The target was an HTH crp-type domain-containing protein from Sphingopyxis.

Target sequence: MNVVVRCIWDHREDDMSSDVTRLSQWMDHHRTRMELGPLSILIRKLLSHSLLSTDDQQAIAALPHKLRRLQPGESILREGDQAEICPVLLSGFAYRQKVASDGGRQIVALKLPGDALDLQSLYLEKADHDIRMLTTAEMALVPLAAMEQLTIKRPAVARAVLIDILVEASIGREWLLNIGRRNALARLAHLLCELHDRVSDIASEASEYFEIPLTQEQLADLLGLTPVHINRMVRQLEKMGAIGRPSRSLTILNLSELAKISKFSSAYLHRNNVSGV

Starting binder: MRRRRRDELLAEMAELLAELEAAGNSDKARVLRSIERFFADDDDDDDDDFYYDENFTIENIRKFLSV

The predicted pose of the binder on its target:
């Protein structure tokens, strides 16, 4: 089962004005990518919560890297690893997981294009979780030593890295609240709102939607539910008109209704958390 | 293409390394050796999944090292 997150706005009588704005934003992102290279997507992610001078941005863009394509299910980090690379997700989706001693799995984070997947290895010696691909993915592999040198030389970059780690910690707390206190319908609705919000923030290369291939088992592992329970909640949201299931994909149809069901607030995502000085 | 571009970059890094060592810049030379090892890793040569950014050159490395 695939979760389709559509990054499109409702068309209205003034669609021409909305279309021009959307095209202008796309052209600006594309031009920046061509000028700053593949790491421009990481720079944009850091700028969403941090200040970086032009020199800082150019230094990030100049980080040495190799490009790699990965297939669904491939691992890039395993618990216990001493990482030597910091992968940056350029396209596709990934997730963090932990496995309990009885073999049970919990998905503890979703990673989107623009995310650096292992910033904690700059500071912590061994990985405490796995990272796997949800989709075919493209990555820039940056030597961890090079990233470390950049954070030492440039305090604004070190601060942006710290804030990025703190934002992920904030998302982790919200997921804990979701599993611990929200009912099953609200858990699913909240996740869909969060995914829509985060994917919309990273809108890429003329694409108006993203397809996130989350199986019922993966949704269950993420939301602390069973696959049967997930299926019932999906049917319920569909009956309410909040989602659709064309071609076995889960598509968001009414974001406002999902937000109402979950009482979703995006404050924990800390977008536009920009300190002046 | 992949091996040729890597070999060209490695050759340019070797020239830069000699320049840094002659200037006594041991800290930047150490960082450059780490970068050189990263690009020289032979595990990537036979994997179609790895490729180079065609716009990444020795000038990017010079900017990163501030040289």
């Amino acid at each position: 089962m695939n979760v389709v997150v559509r990054c499109i706005w409702d068309h209205r009588e003034d669609d021409m004005s909305s279309d021009v704005t959307r095209l202008s934003q796309w052209m600006d992102h594309h031009r920046t990518r061509m000028e700053l290279g593949p790491l421009s997507i990481l720079i944009r992610k850091l700028l969403s919560h941090s200040l970086l001078s032009t020199d800082d941005q150019q230094a990030i863009a100049a980080l040495p890297h190799k490009l790699r394509r990965l297939q669904p299910g491939e691992s890039i980090l395993r618990e216990g690893d001493q990482a030597e690379i910091c992968p940056v997700l350029l396209s596709g989706f990934a997730y963090r997981q932990k496995v309990a001693s009885d073999g049970g799995r919990q998905i503890v984070a979703l990673k989107l294009p623009g995310d650096a997947l292992d910033l904690q290895s700059l500071y912590l010696e061994k990985a405490d979780h796995d990272i796997r691909m949800l989709t075919t993915a493209e990555m820039a592999l940056v030597p961890l030593a090079a990233m470390e040198q950049l954070t030492i030389k440039r305090p604004a970059v070190a601060r942006a890295v710290l804030i990025d780690i703190l934002v992920e910690a904030s998302i982790g707390r919200e997921w804990l609240l979701n599993i611990g206190r929200r009912n099953a319908l609200a858990r699913l609705a909240h996740l869909l709102c969060e995914l829509h919000d985060r994917v919309s923030d990273i809108a890429s290369e003329a694409s108006e939607y993203f397809e996130i291939p989350l199986t019922q088992e993966q949704l269950a592992d993420l939301l602390g539910l069973t696959p049967v329970h997930i299926n019932r909640m999906v049917r319920q949201l569909e009956k309410m008109g909040a989602i659709g299931r064309p071609s076995r994909s889960l598509t968001i149809l009414n974001l406002s209704e999902l937000a109402k069901i979950s009482k979703f607030s995006s404050a924990y995502l800390h977008r536009n958390n920009v300190s002046g000085v | 293409m992949r091996r040729r571009r890597r070999d060209e970059l490695l050759a340019e890094m070797a020239e830069l390394l000699a320049e840094l060592e002659a200037a006594g810049n041991s800290d930047k030379a150490r960082v450059l050796r780490s970068i050189e090892r990263f690009f020289a890793d032979d595990d990537d040569d036979d994997d179609d999944d790895f490729y180079y950014d065609e716009n990444f050159t020795i000038e990017n490395i010079r900017k990163f090292l501030s040289v």

Every structure and every change in binding described here came from a computer model, and none was measured.

The first mutant combined Y51L and D53W and was far less likely to bind than the starting design, by the model. The binder's Tyr51 had lain against target Leu67 and Arg68, with a backbone hydrogen bond to Leu67. Its Asp53 had touched target Pro38 and Leu67 and hydrogen-bonded to His65. The mutant could not be placed reliably, but losing a flat ring and crowding a small polar site were both plausible costs.

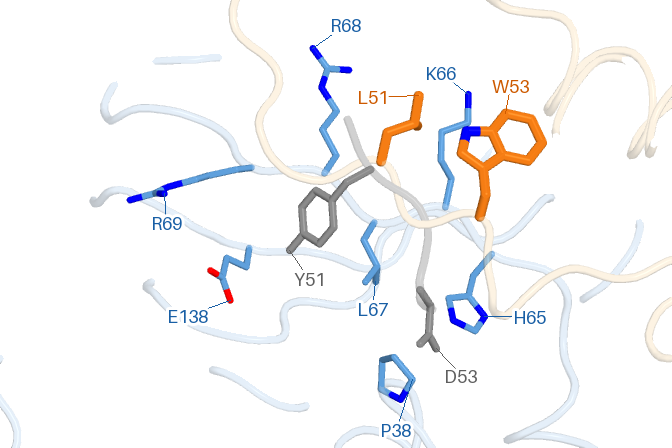
Y51L and D53W near target His65, Leu67 and Arg68, with old side chains in gray, new ones in orange and target residues in blue. In every panel, a dashed line is a polar contact in that particular model; a bond that most other predictions lack is treated as absent in the text.

F50A with L65D was predicted to be harmful. The binder's Phe50 had rested on target Arg68 and Leu141, which alanine is probably too short to cover, while its Leu65 had only grazed target Lys153. No dependable complex emerged, and the starting design remained the template.

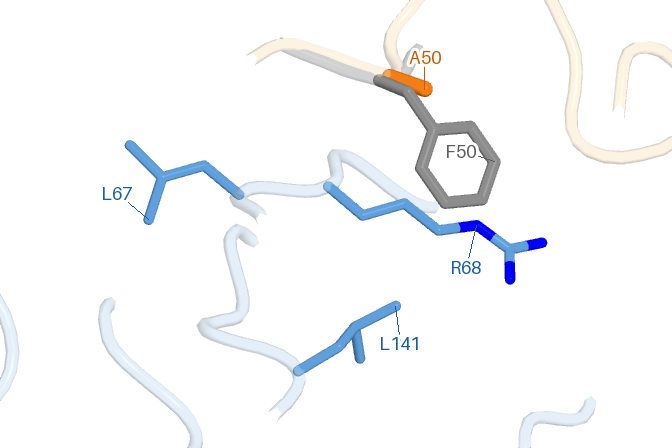
F50A beside target Leu67, Arg68 and Leu141.

Pairing D49E with Y52W also lowered the modelled chance of binding. The binder's Asp49 had made a backbone hydrogen bond to target Arg69, close to the negative Glu74, and its Tyr52 had brushed target Lys66 and Leu67. Both swaps kept the general chemistry while adding size. With the new pose uncertain, the contacts did not explain the loss.

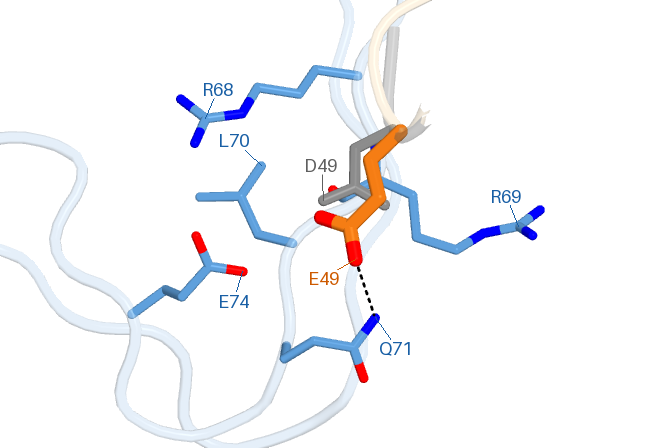
D49E near target Arg68, Arg69 and Glu74.

D49T plus F50N was predicted to be harmful and gave no trustworthy pose. Threonine removed the binder's negative charge near target Glu74, but asparagine was a small, polar substitute for the ring on target Arg68 and Leu141. Lost nonpolar surface may have outweighed any relief from repulsion.

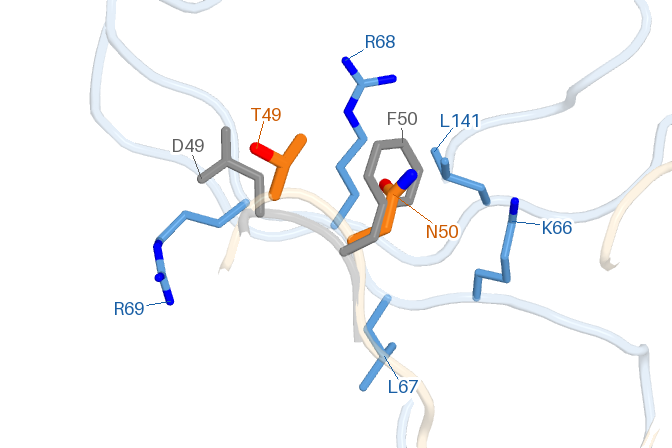
D49T and F50N alongside target Arg68, Arg69 and Leu141.

The mutant carrying V31F and D48E was more likely to bind, by the model, and became the template. In the binder's second helix, Val31 had reached only target Gln149, whereas phenylalanine also covered Ala145 and Ala146. Binder residue 48 made no lasting contact before or after. The broader packing offered a possible explanation, although neither swap was tested alone.

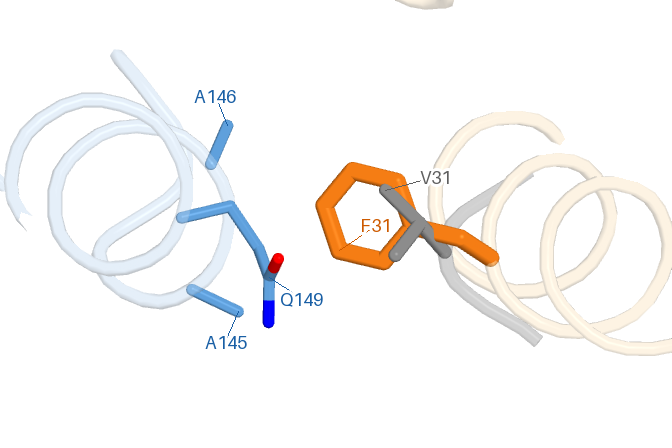
V31F facing target Ala145, Ala146 and Gln149.

D47N together with F56Y was predicted to be helpful, and both were carried into the template. The binder's Phe56, in a loop, had sat against target Leu63, Pro64 and His65. Tyrosine kept those contacts, added packing on target Ala62 and hydrogen-bonded to its backbone, as a ring with a hydroxyl can. Binder residue 47 merely lost a faint contact with target Arg68, so the new bond was the more obvious candidate for the gain.

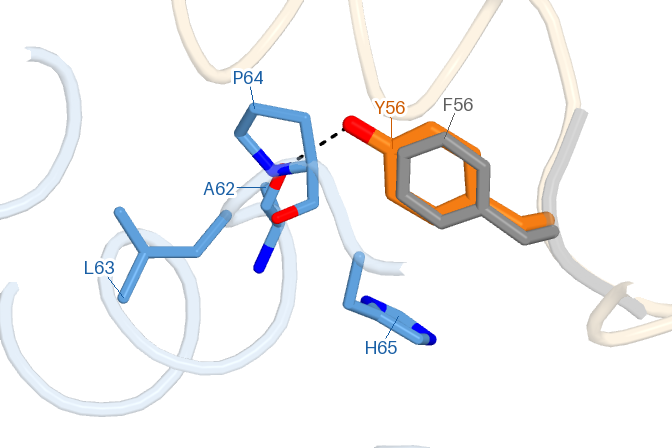
F56Y with target Ala62, Leu63, Pro64 and His65.

With D49Y and Y56R, the model made binding far less likely. The binder's Tyr49 leaned on target Arg69 but lacked the old backbone hydrogen bond. Arg56 left the target's Ala62 to His65 stretch and only skimmed Glu35, Leu36 and Gly37. Binder Tyr51 also lost its packing on target Arg68 and Glu138, and Tyr52 came off Lys66. Binder Phe38 picked up target Leu141, apparently little compensation for a loop that had loosened at several points.

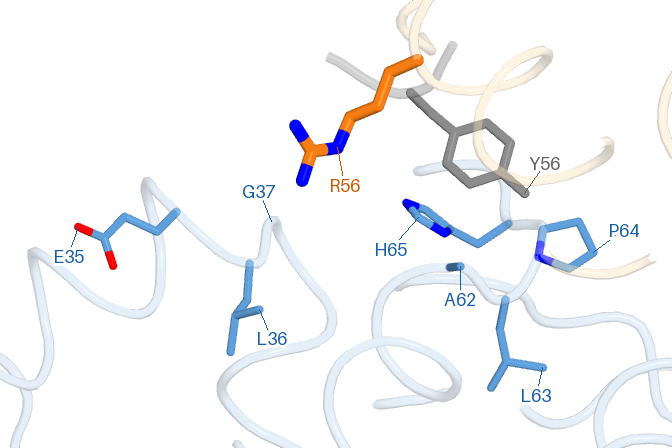
Y56R with target Glu35 to Gly37 and Ala62 to His65.

The model judged F50L with L65Y harmful. The binder's Leu50 still met target Arg68 but no longer Leu141, suggesting that a nonpolar side chain also needed the ring's reach. Binder Tyr65 lost leucine's glancing contact with target Lys153. Elsewhere, binder Asp53 gained packing on target Leu67, while Tyr51 lost it on Glu138.

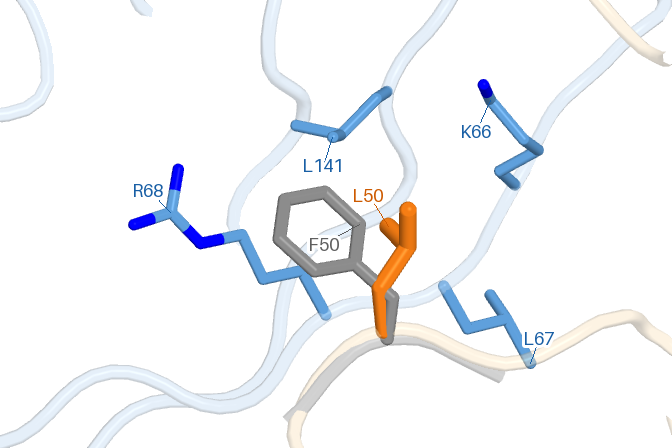
F50L beside target Arg68 and Leu141.

F38H and Y56W left the binder much less likely to bind, by the model, with no reliable pose. Its Phe38, in the second helix, had nestled among target His65, Lys66, Ile85 and Pro143 and hydrogen-bonded to Lys66 through the backbone. Histidine may have been too polar there. Tryptophan at binder position 56 was bulkier and lacked the hydroxyl suited to target Ala62, so either swap could have been responsible.

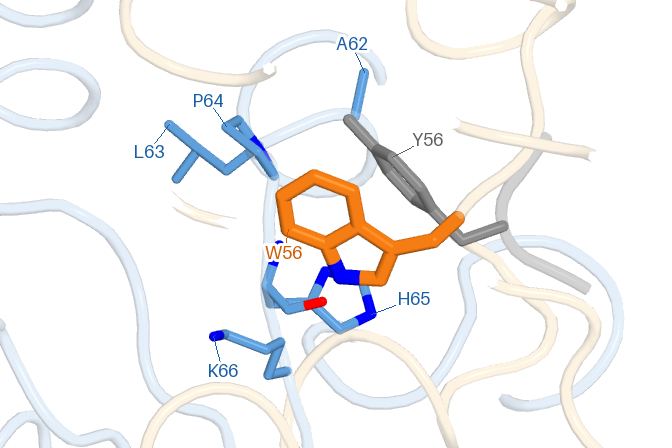
Y56W, overlaid on the template's pose, near target Ala62 to Lys66.

Combining D41Q and D53T was predicted to be harmful. Binder residue 41 only grazed target Lys66 in either form. At binder position 53, threonine touched target Leu67 but gave up aspartate's contact with Pro38 and hydrogen bond to His65. Binder Phe50, Tyr51 and Tyr56 also lost packing on target Leu141, Glu138 and Ala62, respectively, hinting that Asp53 had helped seat the loop.

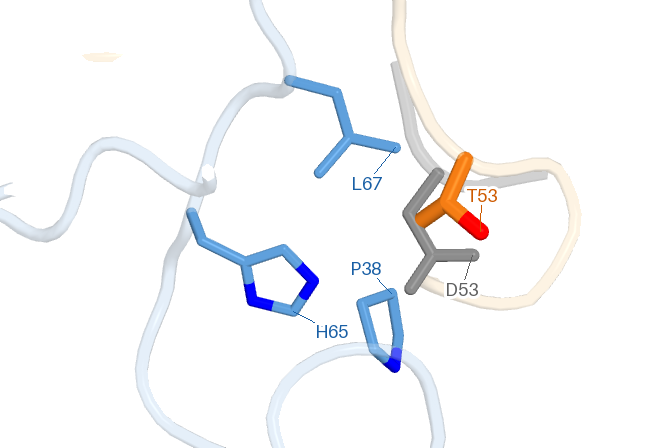
D53T among target Pro38, His65 and Leu67.

A mutant with D7R and D49I was less likely to bind, according to the model. Binder residue 7, in the first helix, had no persistent target contact either way. The binder's Ile49 packed on target Arg68 but lost the backbone bond to Arg69, and Tyr51 came away from target Glu138. Removing the charge near target Glu74 did not appear to offset that shift.

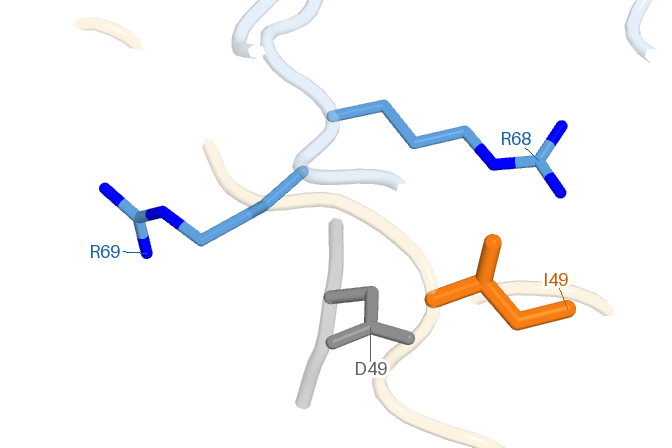
D49I next to target Arg68 and Arg69.

F31L with K63I was predicted to be helpful and gave a new template. The binder's Leu31 kept target Gln149 but released Ala145 and Ala146, so the wider coverage of phenylalanine was evidently dispensable. In the binder's fourth helix, Ile63 rested on target Ala62 just as lysine had. An uncharged side chain may have suited that alanine better, but the contacts alone did not account for the improvement.

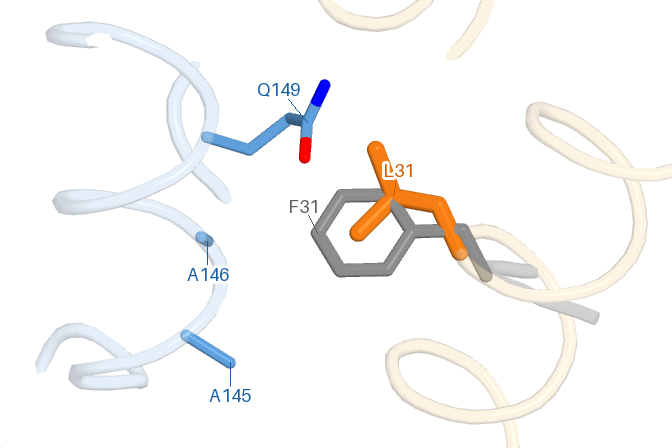
F31L facing target Ala145, Ala146 and Gln149.

For F38G plus D53L, the prediction was severely harmful. Glycine removed the binder's ring from target His65, Lys66, Ile85 and Pro143, and it also tends to destabilize helices. Leucine at binder position 53 had no polar group to bond with target His65. The model found no convincing arrangement for the complex.

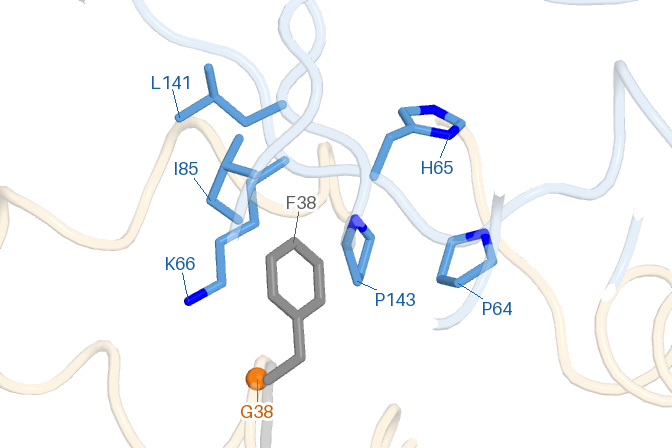
F38G, overlaid on the template's pose, near target His65, Lys66, Ile85 and Pro143.

Y52E and Y56R made binding far less likely in the model. The binder's Tyr52 had packed on target Lys66, yet glutamate formed no salt bridge there and only brushed Leu67. Arg56 lost the hydrogen bond to target Ala62 and kept just a light touch on His65. New contacts from binder Phe50 to target Lys66 and from binder Asn55 to target Pro38 suggested a displaced loop.

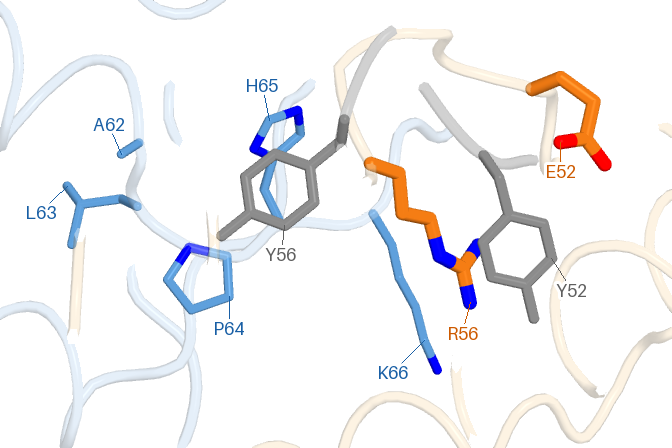
Y52E and Y56R near target Ala62 to Lys66.

The best design was the template reached with F31L and K63I. It differed from the start by V31L, D47N, D48E, F56Y and K63I, had a confidently predicted interface, and was far more likely to bind, by the model.

Final binder: MRRRRRDELLAEMAELLAELEAAGNSDKARLLRSIERFFADDDDDDNEDFYYDENYTIENIRIFLSV

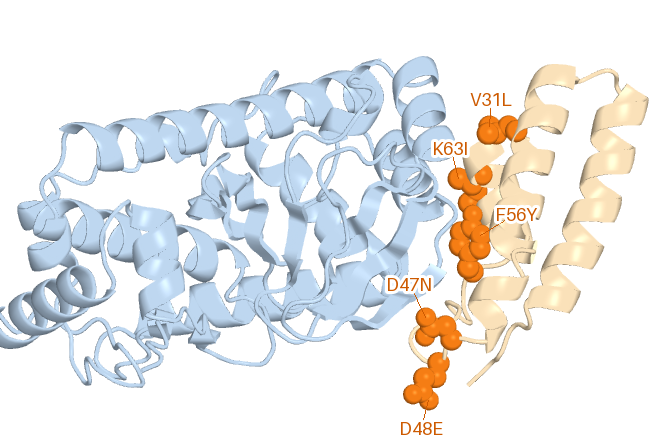
The final complex, with the target in pale blue, the binder in pale orange and side chains that differ from the start as orange spheres.

Since swaps always came in pairs, the lessons for single positions were inferences. The predictions favored a binder loop running along the target's strand, with backbone hydrogen bonds from Asp49 to target Arg69 and from Tyr51 to target Leu67. In that loop they favored Phe50 across target Arg68 and Leu141, Tyr51 bonding to Glu138, Tyr52 on Lys66, a small polar Asp53 at His65, and Tyr56 covering Ala62 to His65.

On the binder's helices, the model favored Phe38 against target Ile85 and Pro143, with nonpolar Leu31 and Ile63 on target Gln149 and Ala62. Binder Ile35, Phe39 and Phe64 packed around target Pro64, Asn60 touched Ala62, and Asp44 formed a salt bridge with Lys66, but none was varied. The changes to avoid, by these predictions, were shrinking the binder's rings at 38, 50 or 51, putting arginine or tryptophan at 56, and replacing Asp49 or Asp53, even though Asp49 sat near a like charge.